# An antibody Fv against enamine/imine deaminase, variant by variant

The starting design was an antibody Fv that sat across two helices and neighboring loops of a bacterial enamine/imine deaminase. All structures and binding effects described here were computed, not measured in a lab.

Target: MSKKQAFGASHVPLSPAVRAGDTVYISGQVPMGADGKIVDGGIEVQTAQVLENIKAALALAGASMEDVVKTTIWLEDARDFGRMNAIYATYFPKDPPARTTVESRLMIDIKIEIEAIAYAPQK

Starting design: VH: QVQLVQSGAEVKKPGASVKVSCKAFGYTLTNFFIHWVRQAPGQGLEWVGWIHFSLGLTRYAQKFQGRVTMTRDTSISTAYMELSRLRSDDTAVYYCARGKSTEDFGILAYWGQGTMVTVSS VL: DIQMTQSPSSVSASVGDRVTIACQASQSVYDDLNWYQQRPGKAPQLLIYKATSLQSGVPSRFSGSGSGTDFTLTINSLQPEDFATYYCQQNYYAELTFGGGTKLEIK

Here is the predicted structure of the unmutated complex.
Amino acid sequence: MSKKQAFGASHVPLSPAVRAGDTVYISGQVPMGADGKIVDGGIEVQTAQVLENIKAALALAGASMEDVVKTTIWLEDARDFGRMNAIYATYFPKDPPARTTVESRLMIDIKIEIEAIAYAPQK
Amino acid sequence: QVQLVQSGAEVKKPGASVKVSCKAFGYTLTNFFIHWVRQAPGQGLEWVGWIHFSLGLTRYAQKFQGRVTMTRDTSISTAYMELSRLRSDDTAVYYCARGKSTEDFGILAYWGQGTMVTVSS
Amino acid sequence: DIQMTQSPSSVSASVGDRVTIACQASQSVYDDLNWYQQRPGKAPQLLIYKATSLQSGVPSRFSGSGSGTDFTLTINSLQPEDFATYYCQQNYYAELTFGGGTKLEIK
């Protein structure tokens, strides 16, 4: 039985990515840019940044967006659903993952947070 | 004030490609989306797609999927739209447009002057 | 895909008249509905955004109303410069879509 592997670092007690066998778990991503700040913009801008951050976290564990089998999306405002989907669809153009989307208060002042689970067997 | 300036009119034969440019003056396009909208003579407005200027992420209307490519050059604040395998019914004015703010992605407040593309044999 | 249906397709009216133009979305777009004016030979200009908000520099004789699926653009006291084509447009769903347009002609 392989031990779990953690990838990346964080200022809070989480790993950006964790691999357990063929499965990769991505911690909830927020729309933080490379400068360490929440990006300036509305739901479309924030959704794009969150999904770029998921892509980057997947890469740490040797996985890609096409390996994603499940996403969970937290929206601050349920009325952002359509505008969020417009951006989200561009990251999963074929065979999108299973998904849960809910409205919820988030831990910081942002419009969206997304977590992902990937199935990425190693060769 | 935001100003979008497009490249000049083009005349093309069927089967060719056209590439239209859209340059922004007076501001950066960081985190903005550039939309492309066309209008055939005497017809309504038709959304072609958008490009996220910083990321290069694109979305195309289903009608144009496979024939349109949107790109940008961040160093000169310029977006491009290329349409291939041109047909006579691609004859239109092609506009670029930017949202009102980064909060207002699809509220098209700023428009280029338009580029006439004529496809004729 | 969401469809935006404008009516009427054209209207003739006199200076000073009140004109209404309707726009119907095939599904709710909430308040993500914008209106544009296009004068002949010119690029479209934003008039109304978020269904009811007047763009800066647009005369107060223009107003927008509605939400969900049914929207109206109203022009009070029509002026000669209002001869143009008017478009509604939604930005809630994945592909932005425009209504077919309403051509306003002065009698």

Numbering runs sequentially along each chain, not by an antibody scheme. Heavy-chain Phe33, Trp50 and Leu57 covered a helical patch including target Ile87, Thr90 and Tyr91. CDR-H3 reached the target loop around Gly42, while CDR-L3 lay beside target Gly82, Arg83 and Ala86.

## CDR-H3 and CDR-H2

The first variant changed heavy-chain glutamate 103 to alanine. The glutamate had formed a salt bridge with target Lys111 and a backbone hydrogen bond to Arg83, while resting on Gly41 near the like-charged Asp40. The predicted verdict was a large loss. No reliable binding pose emerged, suggesting that the salt bridge outweighed any repulsion.

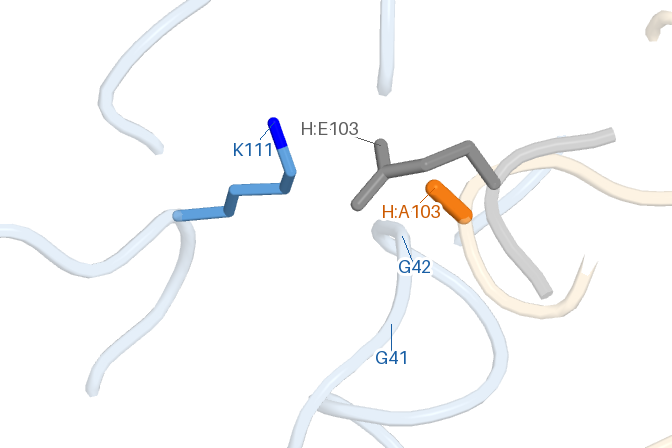
Heavy-chain glutamate 103 (gray) to alanine (orange), overlaid on the earlier pose, with target Gly41, Gly42 and Lys111 in blue. In every panel, a dashed line is a polar contact in that particular model; only those that persist from model to model count as bonds in the text.

Next came heavy-chain leucine 57 to valine and threonine 102 to lysine. The leucine had touched target Thr90 and Tyr91, and the threonine had bonded backbone to backbone with target Gly42. In simulations, this variant was predicted to bind about as favorably as the start and was set aside. Lys102 kept the backbone bond and added a salt bridge to target Asp40, but Val57 reached only Tyr91, so the effects may have cancelled.

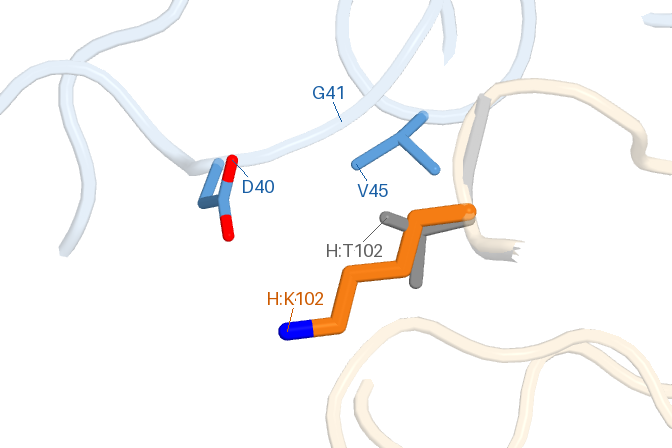
Heavy-chain threonine 102 to lysine, with target Asp40, Gly41 and Val45.

## CDR-L3 and the heavy-chain rim

Light-chain tyrosine 92, which lay against target Gly82 and hydrogen-bonded to the backbones of Gly82 and Arg83, was changed to arginine. Given this change, the Fv was expected to bind far worse. It found no dependable pose, perhaps because the new positive charge faced target Arg83.

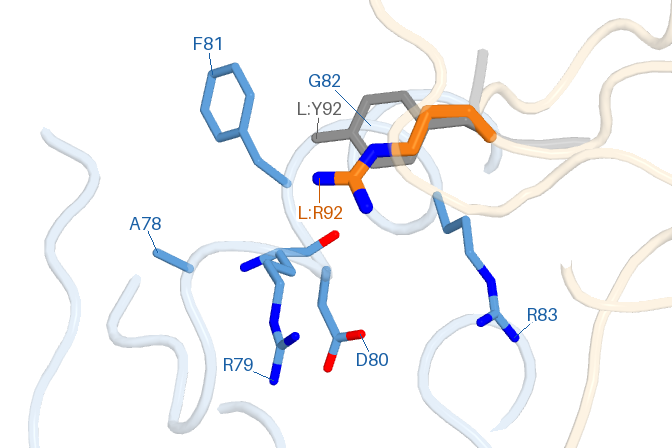
Light-chain tyrosine 92 to arginine, overlaid on the earlier pose beside target Ala78 through Arg83.

Light-chain alanine 94 to glycine removed a methyl group that had rested on target Ala86. The computed verdict was a gain, making this the best design so far. Gly94 only grazed Ala86, so the contacts did not explain the result, though a smaller, more flexible residue may have let the loop settle.

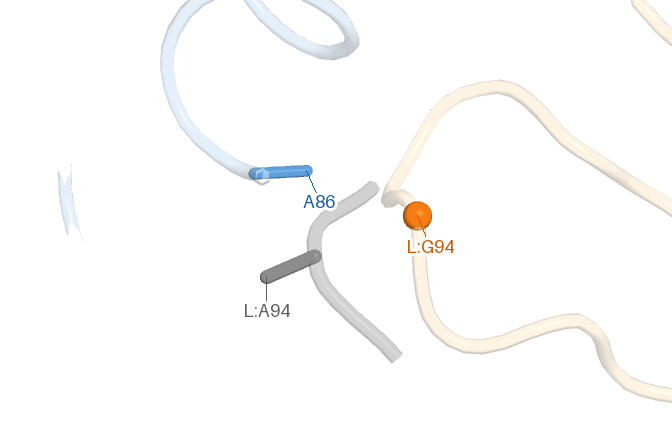
Light-chain alanine 94 to glycine, with target Ala86.

On that background, heavy-chain leucine 57 to lysine was paired with light-chain tyrosine 92 to asparagine. The leucine had covered target Thr90 and Tyr91, and the tyrosine had engaged target Gly82 and Arg83. Modelled binding about matched the best design so far, and neither change was kept. Lys57 preserved the packing and added a hydrogen bond to the Thr90 backbone. Asn92 retained only the backbone bond to Arg83, hinting that the aromatic ring was dispensable.

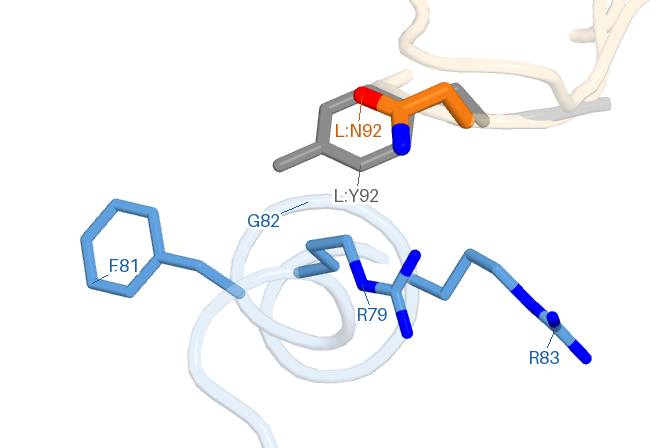
Light-chain tyrosine 92 to asparagine, with target Arg79, Phe81, Gly82 and Arg83.

Heavy-chain asparagine 31 to lysine came with light-chain asparagine 91 to tyrosine. The first asparagine had leaned on target Val45, and the second had brushed target Arg83. With both changes, binding was expected to be far weaker. No convincing pose formed. Either larger side chain might have crowded the interface.

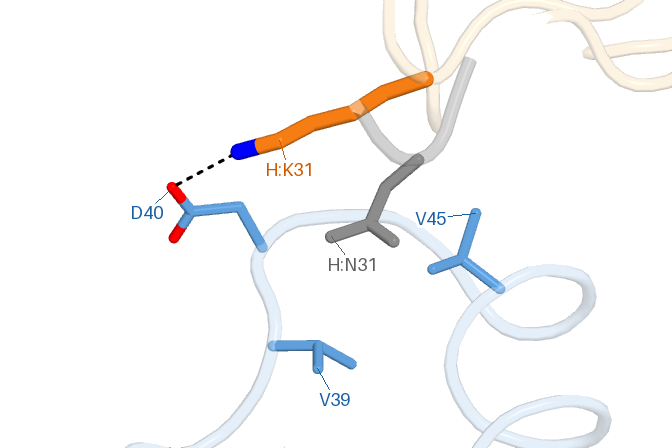
Heavy-chain asparagine 31 to lysine, with target Val39, Asp40 and Val45.

Heavy-chain histidine 52 to isoleucine and light-chain asparagine 91 to aspartate replaced residues that only skimmed target Ala48 and Arg83, respectively. The prediction was neutral, and the pair was not adopted. Ile52 stayed peripheral. Asp91 gained a backbone hydrogen bond to Arg83, but heavy-chain Glu103 and light-chain Tyr92 lost theirs, which may have offset this and a few other new contacts.

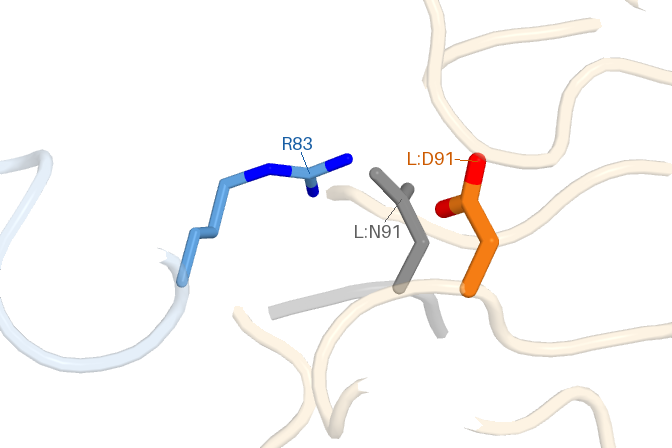
Light-chain asparagine 91 to aspartate, with target Arg83.

Light-chain tyrosine 93, in marginal contact with target Gly82, was changed to leucine. In simulations, the variant was predicted to bind less favorably than the best design so far. Leu93 just reached target Asn85, and the pose shifted: heavy-chain Trp50 moved from target Ile87 to Ala86, and contacts with target Val45 and Glu52 were lost. The tyrosine may have helped orient the Fv despite touching so little.

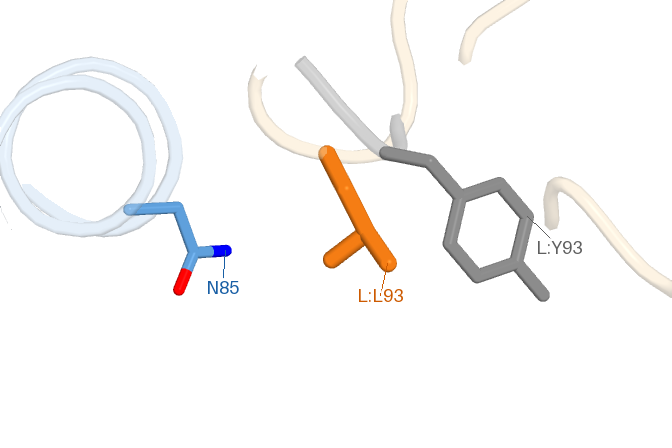
Light-chain tyrosine 93 to leucine near target Asn85, with the old binder overlaid on the new pose.

## Around target Asp40, Glu44 and Arg83

Heavy-chain phenylalanine 105 to tyrosine was combined with light-chain tyrosine 92 to histidine. The old rings had lain against target Glu44 and Gly82, respectively. This Fv was expected to bind far worse, and it had no trustworthy pose. Since position 92 had tolerated asparagine, a poorly accommodated hydroxyl at 105 was a plausible cause, though it was never tested alone.

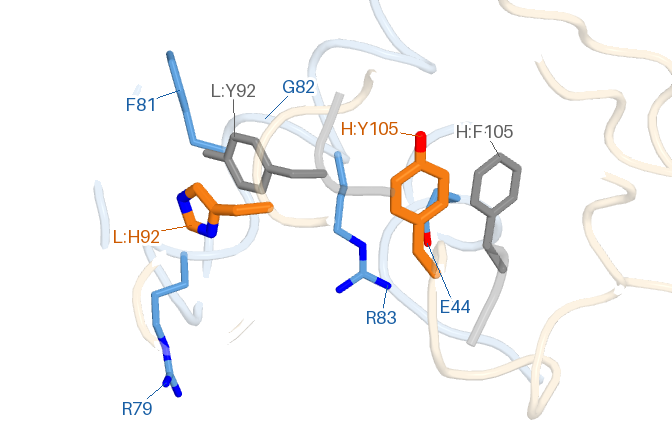
Light-chain tyrosine 92 to histidine and heavy-chain phenylalanine 105 to tyrosine, with target Glu44, Gly82 and Arg83.

Heavy-chain threonine 102 to tyrosine accompanied light-chain aspartate 32 to tyrosine. The threonine had hydrogen-bonded to the backbones of target Asp40 and Gly42, and the aspartate had formed a salt bridge with target Arg83. The verdict was a large predicted loss. Tyr102 merely rested on Asp40 and Gly41, and Tyr32 on Arg83. Aromatic bulk apparently could not replace the polar interactions.

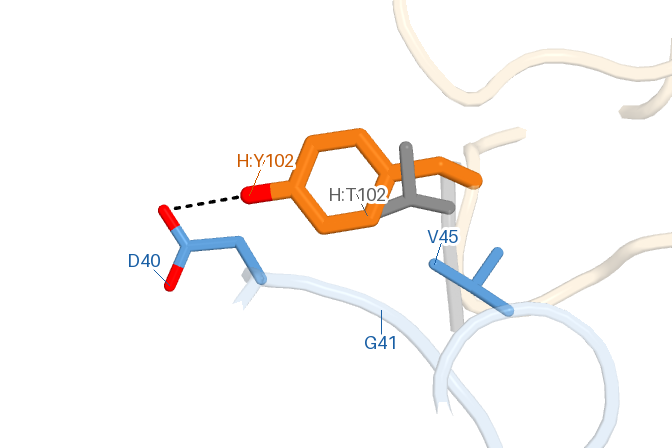
Heavy-chain threonine 102 to tyrosine, with target Asp40, Gly41 and Val45.

## Along the target helices

Heavy-chain arginine 59, hydrogen-bonded to the backbone of target Ala86, was changed to leucine. The variant's modelled binding was less favorable. Leu59 made no lasting target contact, presumably because its side chain was shorter and could not donate a hydrogen bond.

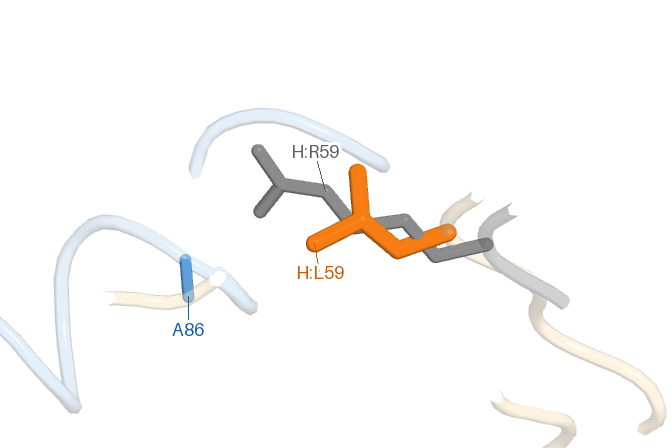
Heavy-chain arginine 59 to leucine, with target Ala86.

Light-chain asparagine 91 to aspartate returned, now with light-chain tyrosine 92 to glycine. The asparagine had grazed target Arg83, while the tyrosine had held Gly82 and Arg83. With this pair, the Fv was expected to bind better, and it became the best design so far. Both new residues touched the target only lightly, heavy-chain Arg59 gained packing against target Ala86, and heavy-chain Glu103 lost its bond to Arg83. Negative charge near Arg83 and a more flexible loop may have helped, but the contacts gave no clear explanation.

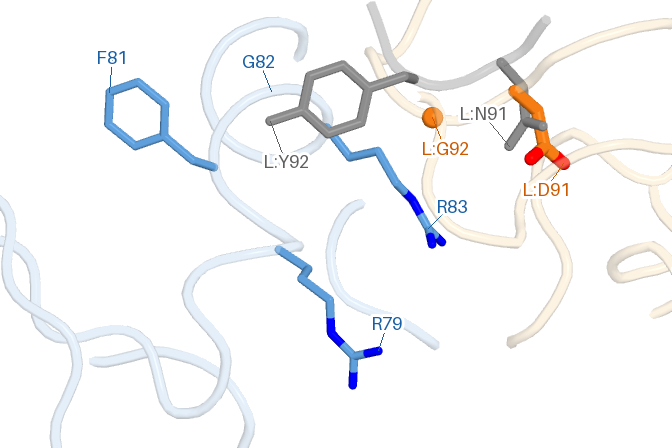
Light-chain tyrosine 92 to glycine and asparagine 91 to aspartate, with target Arg79, Phe81, Gly82 and Arg83.

Heavy-chain histidine 52 to leucine and lysine 100 to arginine followed. The histidine had skimmed target Ala48, and the lysine had no stable target contact. In simulations, this variant was predicted to bind more favorably, and both changes were carried forward. Leu52 only brushed target Val45 and Ala48, and Arg100 still lacked a steady partner. Elsewhere, heavy-chain Asn31 gained packing and a hydrogen bond with target Asp40, and heavy-chain Leu55 reached Ala48, while some other packing disappeared. The benefit was probably indirect and could not be assigned to either change.

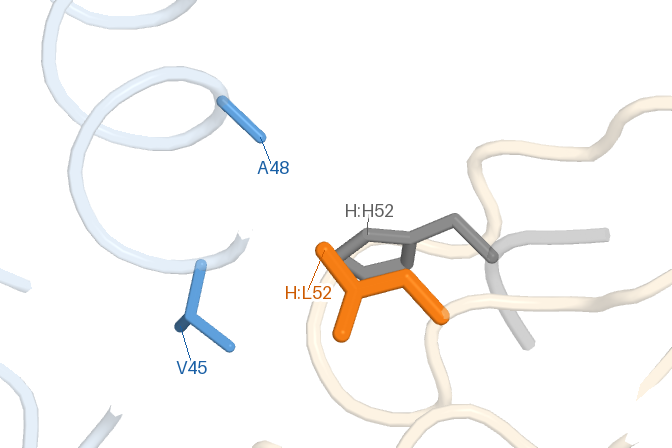
Heavy-chain histidine 52 to leucine, with target Val45 and Ala48.

Light-chain tyrosine 93 to aspartate and glycine 94 to serine altered two residues that scarcely met target Ala86. The computed verdict was a large loss. Asp93 stayed peripheral, Ser94 pressed against Ala86, and heavy-chain Arg59 lost its hydrogen bond there. This fitted the earlier preferences for tyrosine at 93 and glycine at 94, without separating them.

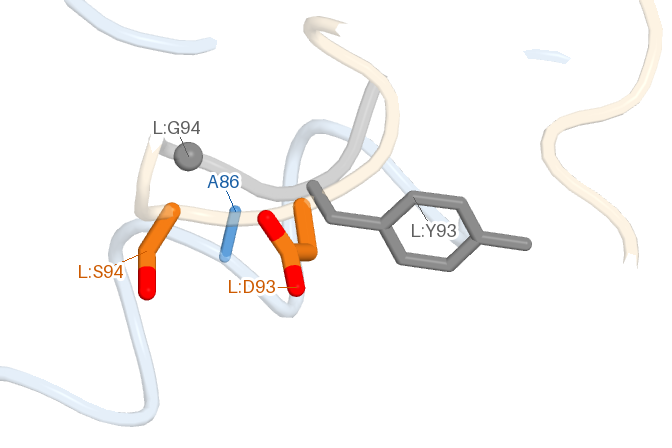
Light-chain glycine 94 to serine and tyrosine 93 to aspartate, with target Ala86.

## The aromatic center and its charged neighbors

Heavy-chain tryptophan 50 to isoleucine and phenylalanine 105 to lysine replaced rings that had covered target Ile87 and Glu44, respectively. Modelled binding was far less favorable, with no well-defined pose. Lysine might seem a natural partner for Glu44, but any attraction apparently could not make up for losing both rings.

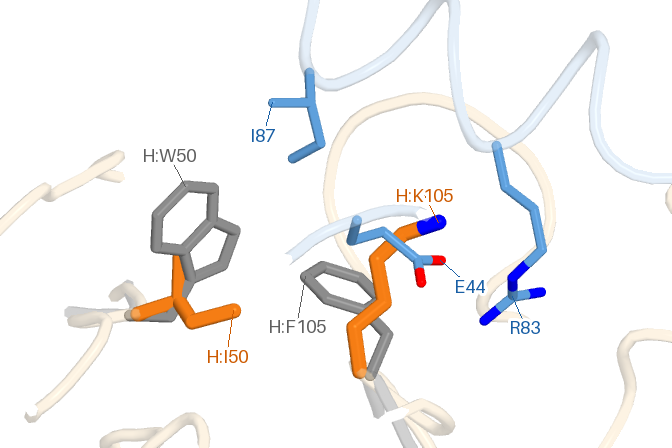
Heavy-chain phenylalanine 105 to lysine and tryptophan 50 to isoleucine, overlaid on the earlier pose with target Glu44, Arg83 and Ile87.

Heavy-chain glutamate 103 to leucine was paired with light-chain aspartate 91 to tyrosine. In the best design so far, these acids had formed salt bridges with target Lys111 and Arg83, respectively. Given both changes, the Fv was expected to bind far worse. Leu103 only rested on target Gly41, and Tyr91 found no consistent contact, again pointing to the value of charge pairing.

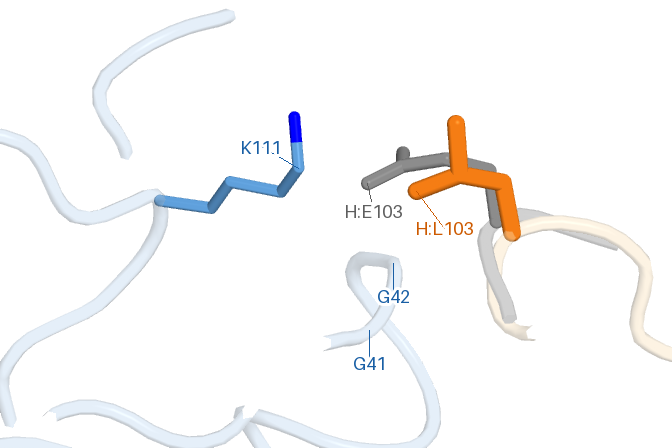
Heavy-chain glutamate 103 to leucine, with target Gly41, Gly42 and Lys111.

## The whole interface

The best design overall carried light-chain asparagine 91 to aspartate, tyrosine 92 to glycine and alanine 94 to glycine, plus heavy-chain histidine 52 to leucine and lysine 100 to arginine. It was predicted to bind far better than the start, with a confidently modelled interface.

Final design: VH: QVQLVQSGAEVKKPGASVKVSCKAFGYTLTNFFIHWVRQAPGQGLEWVGWILFSLGLTRYAQKFQGRVTMTRDTSISTAYMELSRLRSDDTAVYYCARGRSTEDFGILAYWGQGTMVTVSS VL: DIQMTQSPSSVSASVGDRVTIACQASQSVYDDLNWYQQRPGKAPQLLIYKATSLQSGVPSRFSGSGSGTDFTLTINSLQPEDFATYYCQQDGYGELTFGGGTKLEIK

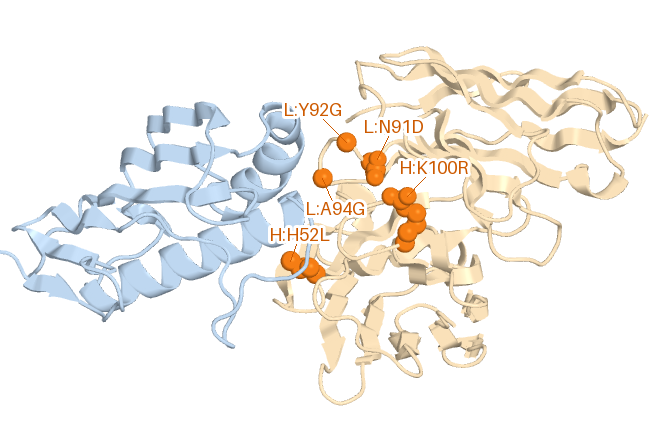
The final complex, with the target pale blue, the binder pale orange and side chains that differ from the start as orange spheres.

The predictions favored acids facing the target's positive charges: heavy-chain Glu103 at Lys111, and light-chain Asp32 and Asp91 at Arg83. They also favored aromatic heavy-chain Trp50 and Phe105 over target Ile87 and Glu44, and hydrogen bonds from heavy-chain Arg59 and Thr102 to the target backbone. In the light chain, CDR-L3 fared best with glycines flanking Tyr93, while heavy-chain position 57 appeared tolerant.

The changes to avoid, by these predictions, were trading those acids or hydrogen-bond donors for hydrophobic or aromatic residues, altering the central rings, replacing light-chain Tyr93, and putting arginine at light-chain position 92. The evidence was cleanest for heavy-chain Glu103 and Arg59 and light-chain Tyr93 and Gly94, each tested by a single change. Most other preferences rested on paired changes.